# Minibinder mutations against a Brachypodium zinc-binding domain protein

The target was the reverse transcriptase zinc-binding domain-containing protein from Brachypodium distachyon.

Target sequence: MTLKTGDDNHCVLCQLRVLEDWQHLFFSCVFSRRIWAFLQIDWCSGPSIDVVVQRTVISFGHPFLFEVVAFACWHIWKQRNGPIFADVAPSFRSWRVAFVHDLSLLKHRFKPGLVTRFTAWLDSLLYDTCNSTVGLVGFNKLL

Starting binder: MKKRKRRKIEDKKMFAEALAVLEAAFIAVLSSSGGDSDSEYSIEDMEDVKEILNEKFLKELKQ

All structures and effects on binding described here were computed, and none was measured in an experiment.

## The first helix and its neighbors

The first design, E17Q, left predicted binding about the same as that of the starting binder, which remained the baseline. In the binder's first helix, E17 lay against target W22 and hydrogen-bonded to it. Glutamine kept the packing without the hydrogen bond, suggesting that this bond contributed little.

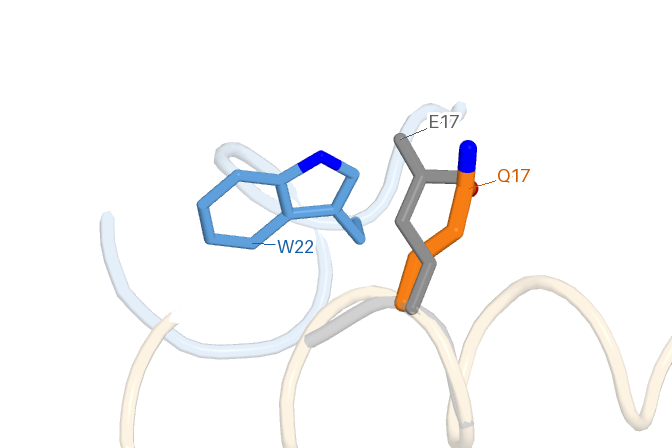
E17Q beside target W22, with the old side chain in gray, the new one in orange and the target in blue. In every panel, a dashed line is a polar contact in that particular model; the description keeps to bonds found in a majority of the models.

With F26Y, predicted binding was weaker, and the mutation was dropped. Binder F26 sat among target V53, V57, L65 and F66. Tyrosine lost V53, and other contacts shifted along the helix. Its hydroxyl may have been a poor match for this nonpolar patch, since burying a polar group without a partner is costly.

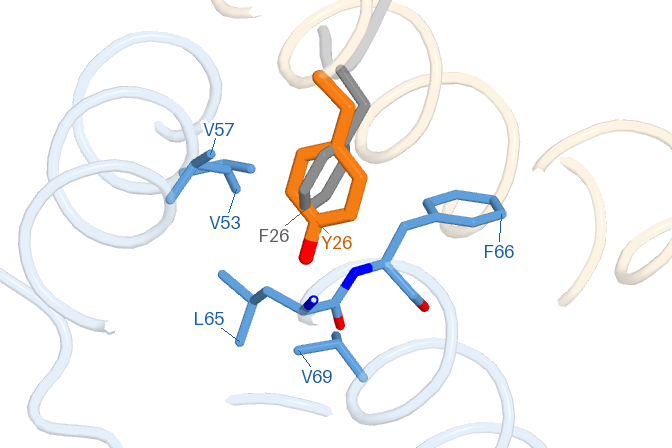
F26Y with target V53, V57, L65, F66 and V69.

L19I/E60K was expected to reduce affinity and was not kept. Binder residue 19 exchanged target F66 for A70. In the third helix, E60 had touched target W74 and formed a salt bridge with target K78, whereas lysine found no lasting partner. Reversing the charge was a plausible cause, though the design did not separate the two mutations.

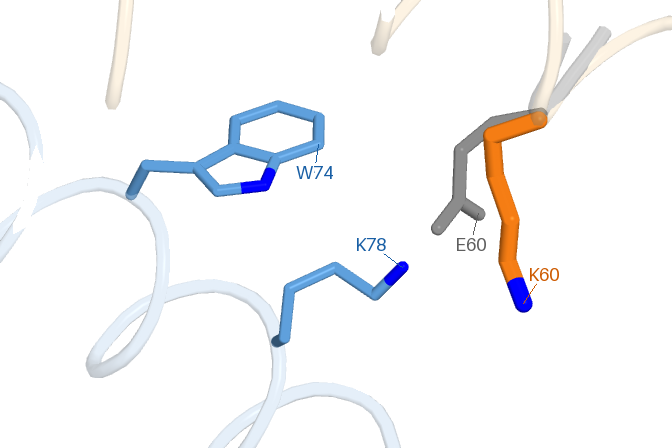
E60K with target W74 and K78.

M14A also weakened predicted binding, so methionine stayed. From the first helix, its long, flexible side chain had reached target E20, D21, W22, L25 and W77. Alanine held none of these, and binder E17 lost its hold on target W22 as well. A methyl group was probably too short to cover this surface.

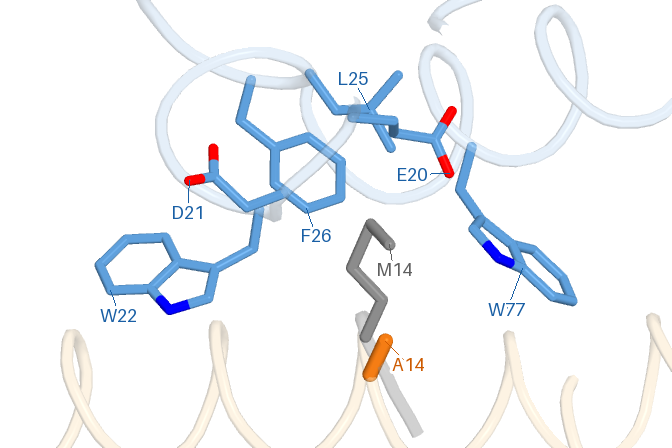
M14A with target E20, D21, W22, L25, F26 and W77.

One turn along the helix, A18Y gave weaker predicted binding and was set aside. Tyrosine met the same target residues as alanine, W22 and F26, while binder M14 lost contact with target E20, D21 and L25. The large ring may have crowded its neighbor without finding new partners of its own.

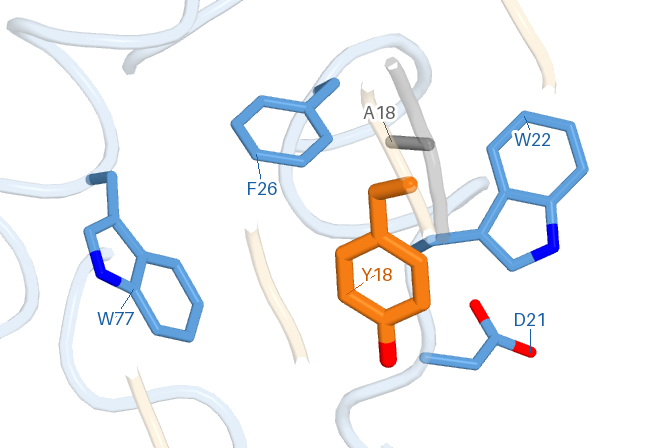
A18Y with target D21, W22, F26 and W77.

A25K/A28L made no appreciable difference to predicted affinity, and the baseline stood. Binder K25 retained alanine's contacts with target I49 and V53 and added a salt bridge to target D50, while binder L28 had no stable contact. Exposed ion pairs compete with water and often yield little, and any gain here could also have been offset by binder V21 losing target I49.

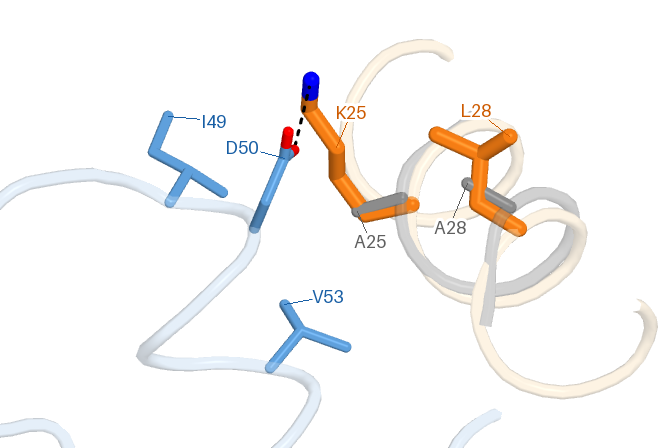
A25K/A28L with target I49, D50 and V53.

## Around the target's W74 and W77

Predicted binding was essentially unchanged by K8E, which was not adopted. Near the start of the binder's first helix, lysine and glutamate both rested against target F85. Tolerance of opposite charges suggested that electrostatics mattered little at this position.

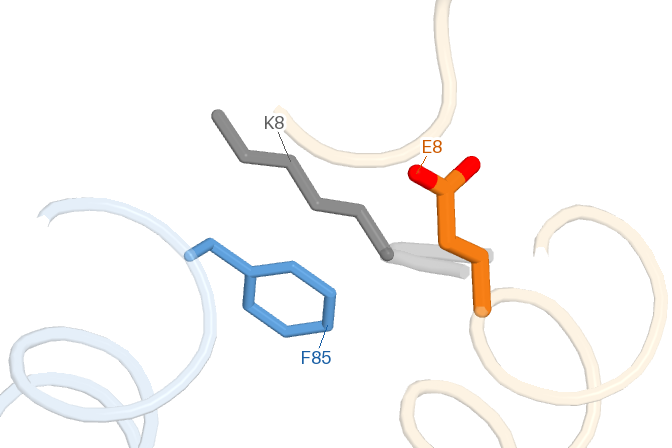
K8E beside target F85.

F15L was expected to leave affinity about level, so the baseline kept phenylalanine. Leucine reached the same target residues, F26, C73, W74 and W77, although some contacts elsewhere disappeared. This largely aromatic pocket apparently accepted a nonpolar side chain without requiring a ring.

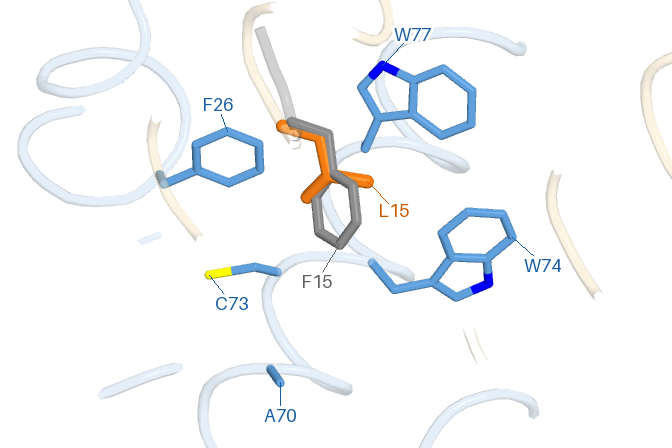
F15L with target F26, A70, C73, W74 and W77.

In the third helix, E51Y had little effect on predicted binding and was not carried forward. Glutamate had only grazed target R109, and tyrosine made no persistent contact. A salt bridge appeared elsewhere, between binder E40 and target R117, but position 51 itself seemed too peripheral for a larger side chain to help.

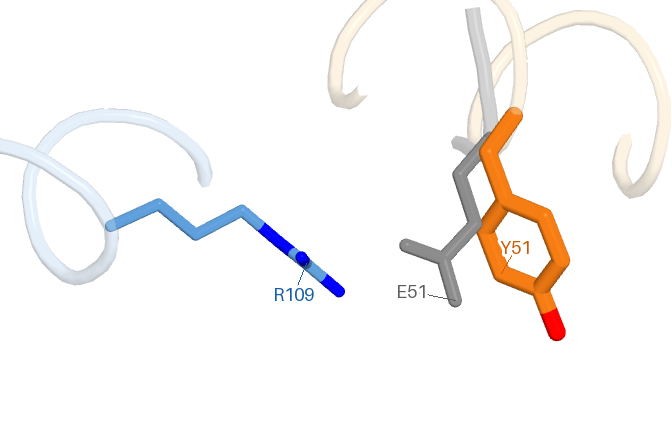
E51Y near target R109.

Predicted affinity fell with L53Q, and leucine was retained. Binder L53 had nestled against target A70, F71 and W74. Glutamine still touched F71 and hydrogen-bonded to the backbone of A70, but it lost W74. The new bond probably did not repay the cost of placing an amide in such hydrophobic surroundings.

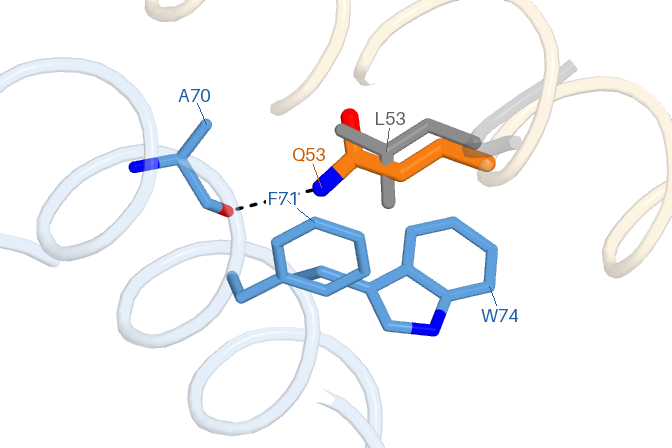
L53Q with target A70, F71 and W74.

## The two ends of the first helix

A25L left predicted binding where it was, and the baseline did not change. Leucine added target D50 to the existing contacts with I49 and V53, while binder V21 again lost target I49. As with lysine, a longer side chain at position 25 seemed to redistribute contact without improving it.

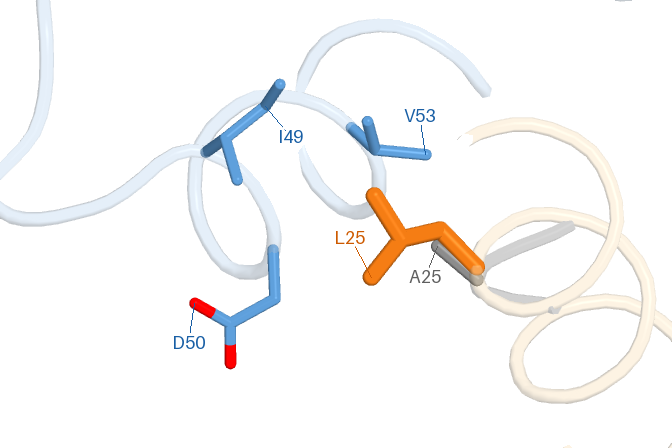
A25L with target I49, D50 and V53.

K8L made predicted binding much stronger, and this design became the baseline. Leucine kept the contact with target F85 and also reached target W77, which binder D11 no longer packed against. Farther along, binder L22 gained target W43 and binder V29 gained target V57, among other shifts. Since glutamate had made no difference at position 8, the benefit probably came from setting a nonpolar side chain against the aromatic rings, rather than simply from removing a positive charge.

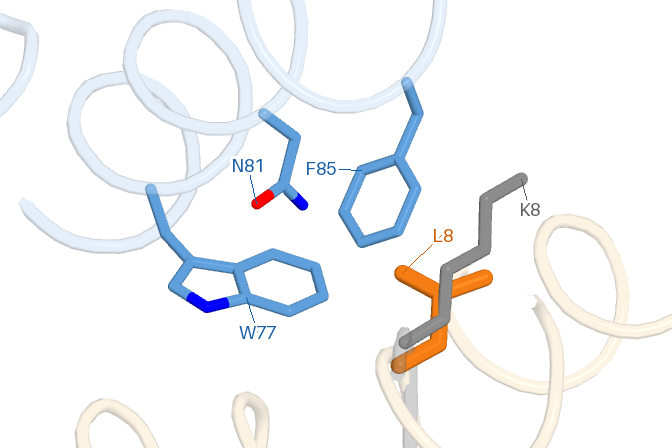
K8L with target W77, N81 and F85.

Added to K8L, L22F/F26L was expected to enhance affinity further and was carried into the baseline. Binder L22 had touched target F27, W43 and V69. Phenylalanine gave up F27 but added V53, L65 and F66. Meanwhile the smaller binder L26 kept target V53 and F66 and let go of V57 and L65. Moving the ring one helical turn may have filled this hydrophobic patch better, but neither mutation was tried alone, so the credit belonged to the pair.

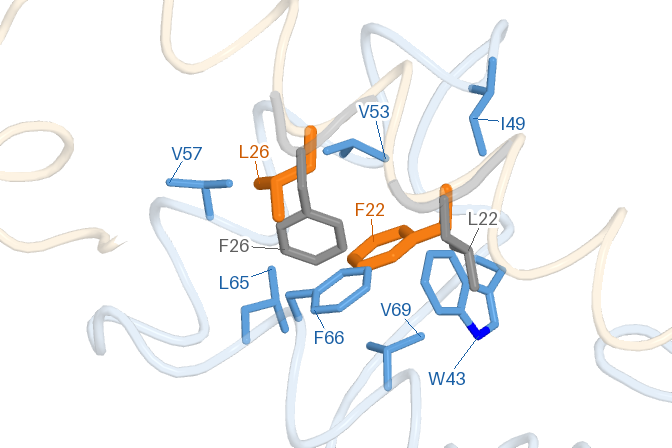
L22F/F26L with target W43, I49, V53, V57, L65, F66 and V69.

Against this new baseline, R7N weakened predicted binding and was discarded. Binder R7 had lain against target T5 and F85, whereas asparagine only brushed F85. Binder R4 also lost that ring, while binder R6 picked it up. Arginine's length may have helped seat this end of the helix.

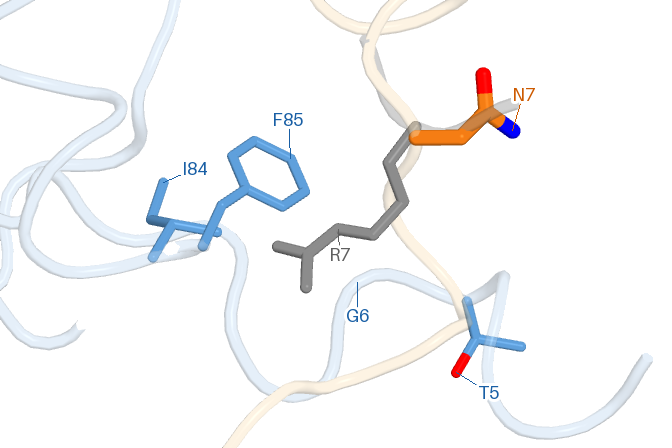
R7N with target T5, G6, I84 and F85.

## Across the first and third helices

E17R/M46Q produced no clear change in predicted affinity and was not kept. Binder residue 17 still leaned on target W22, and binder residue 46, in the third helix, still met target F66. Both positions appeared able to maintain contact with quite different side chains.

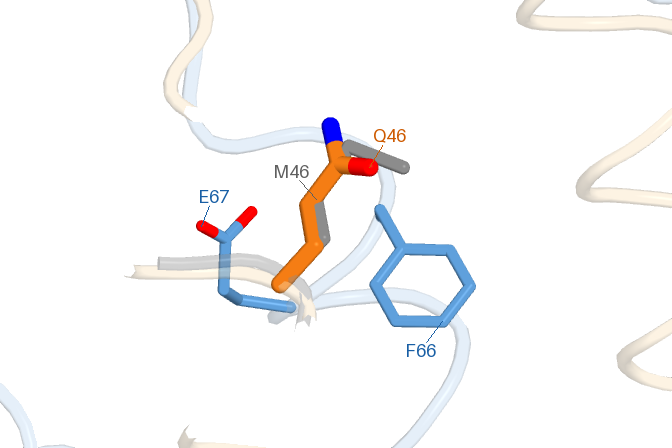
M46Q with target F66 and E67.

For V29Y/K56R, predicted binding was again comparable to the baseline, which stayed in place. Binder Y29 kept target Q54 and traded V53 for V57. Binder R56 preserved both lysine's contact with target W74 and its salt bridge to target D102, as might be expected of another long, positive side chain.

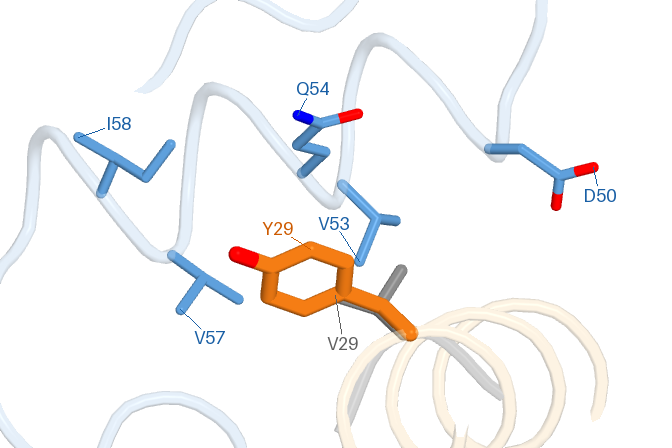
V29Y with target D50, V53, Q54, V57 and I58.

R7E/M14K was expected to reduce affinity and was dropped. Binder E7 held target F85 but lost T5. Binder K14 formed a salt bridge with target E20, yet gave up target D21, W22 and L25 and sat near the positive target R80. Binder D11 also came close to the like-charged target E20. Lost packing at position 14 would agree with the M14A result, but repulsion or the mutation at position 7 could also have contributed.

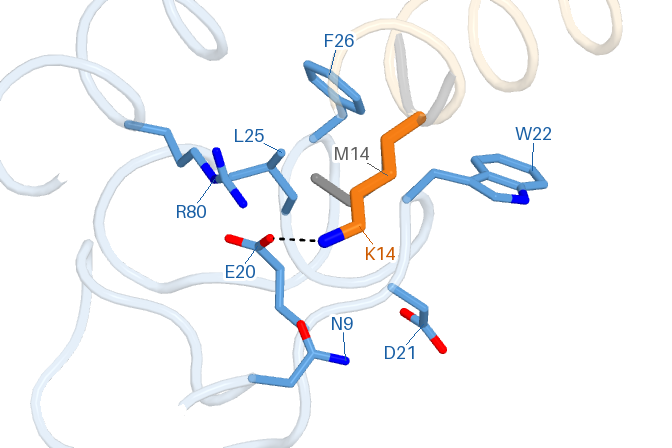
M14K with target N9, E20, D21, W22, L25, F26 and R80.

V49T/L53A gave weaker predicted binding and was not adopted. In the third helix, threonine kept valine's contacts with target F66, E67 and F71 but lost L106. Alanine at binder position 53 lost target A70 and F71 and scarcely reached W74. Together, the mutations probably removed too much nonpolar surface from this helix.

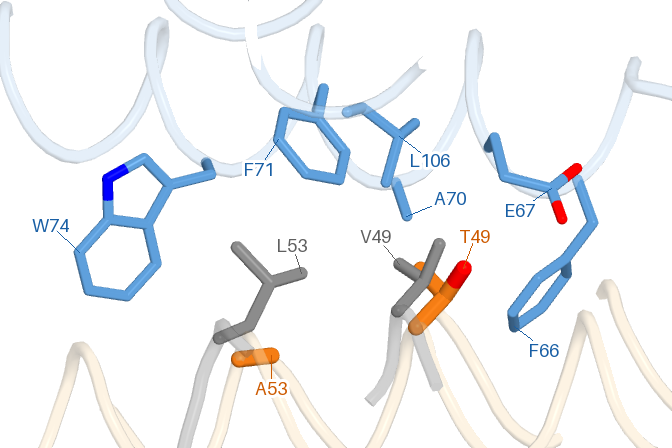
V49T/L53A with target F66, E67, A70, F71, W74 and L106.

## The whole interface

The best design overall was K8L/L22F/F26L, with much stronger predicted binding than the starting binder and a confidently modeled interface.

Final sequence: MKKRKRRLIEDKKMFAEALAVFEAALIAVLSSSGGDSDSEYSIEDMEDVKEILNEKFLKELKQ

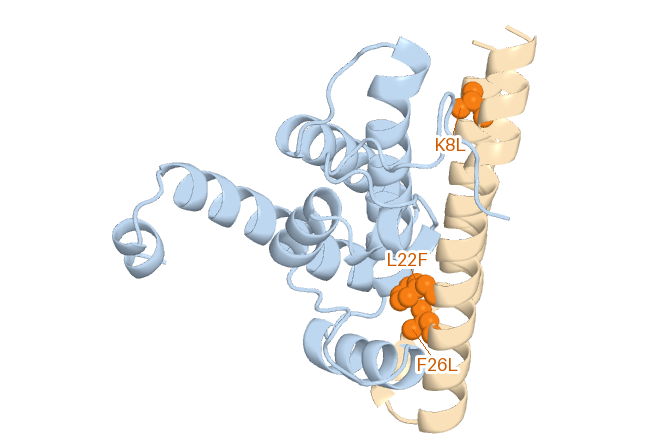
The final complex, with the target in pale blue, the binder in pale orange and the side chains of K8L/L22F/F26L as orange spheres.

The predictions favored a binder that laid nonpolar side chains from its first and third helices against the target's aromatic-rich surface. In the first helix, the clearest preference was leucine at position 8, against target W77 and F85, followed by the binder pair F22 and L26 around target V53 and F66. Methionine at 14 and arginine at 7 were preferred to the replacements tried, position 15 accepted phenylalanine or leucine, and position 18 did better with a small side chain. In the third helix, the models favored leucine at 53, against target A70, F71 and W74. Keeping binder V49 and an acidic residue at 60, opposite target K78, also looked prudent, though each was changed only as part of a pair.

The predictions argued against shortening binder positions 7 or 14, placing a bulky ring at 18, or adding polar groups at 26 and 53. Changes of charge or size at binder positions 17, 25, 28, 29, 46 and 51 brought no expected gain. Above all, the models disfavored giving up nonpolar packing in exchange for a new hydrogen bond or salt bridge.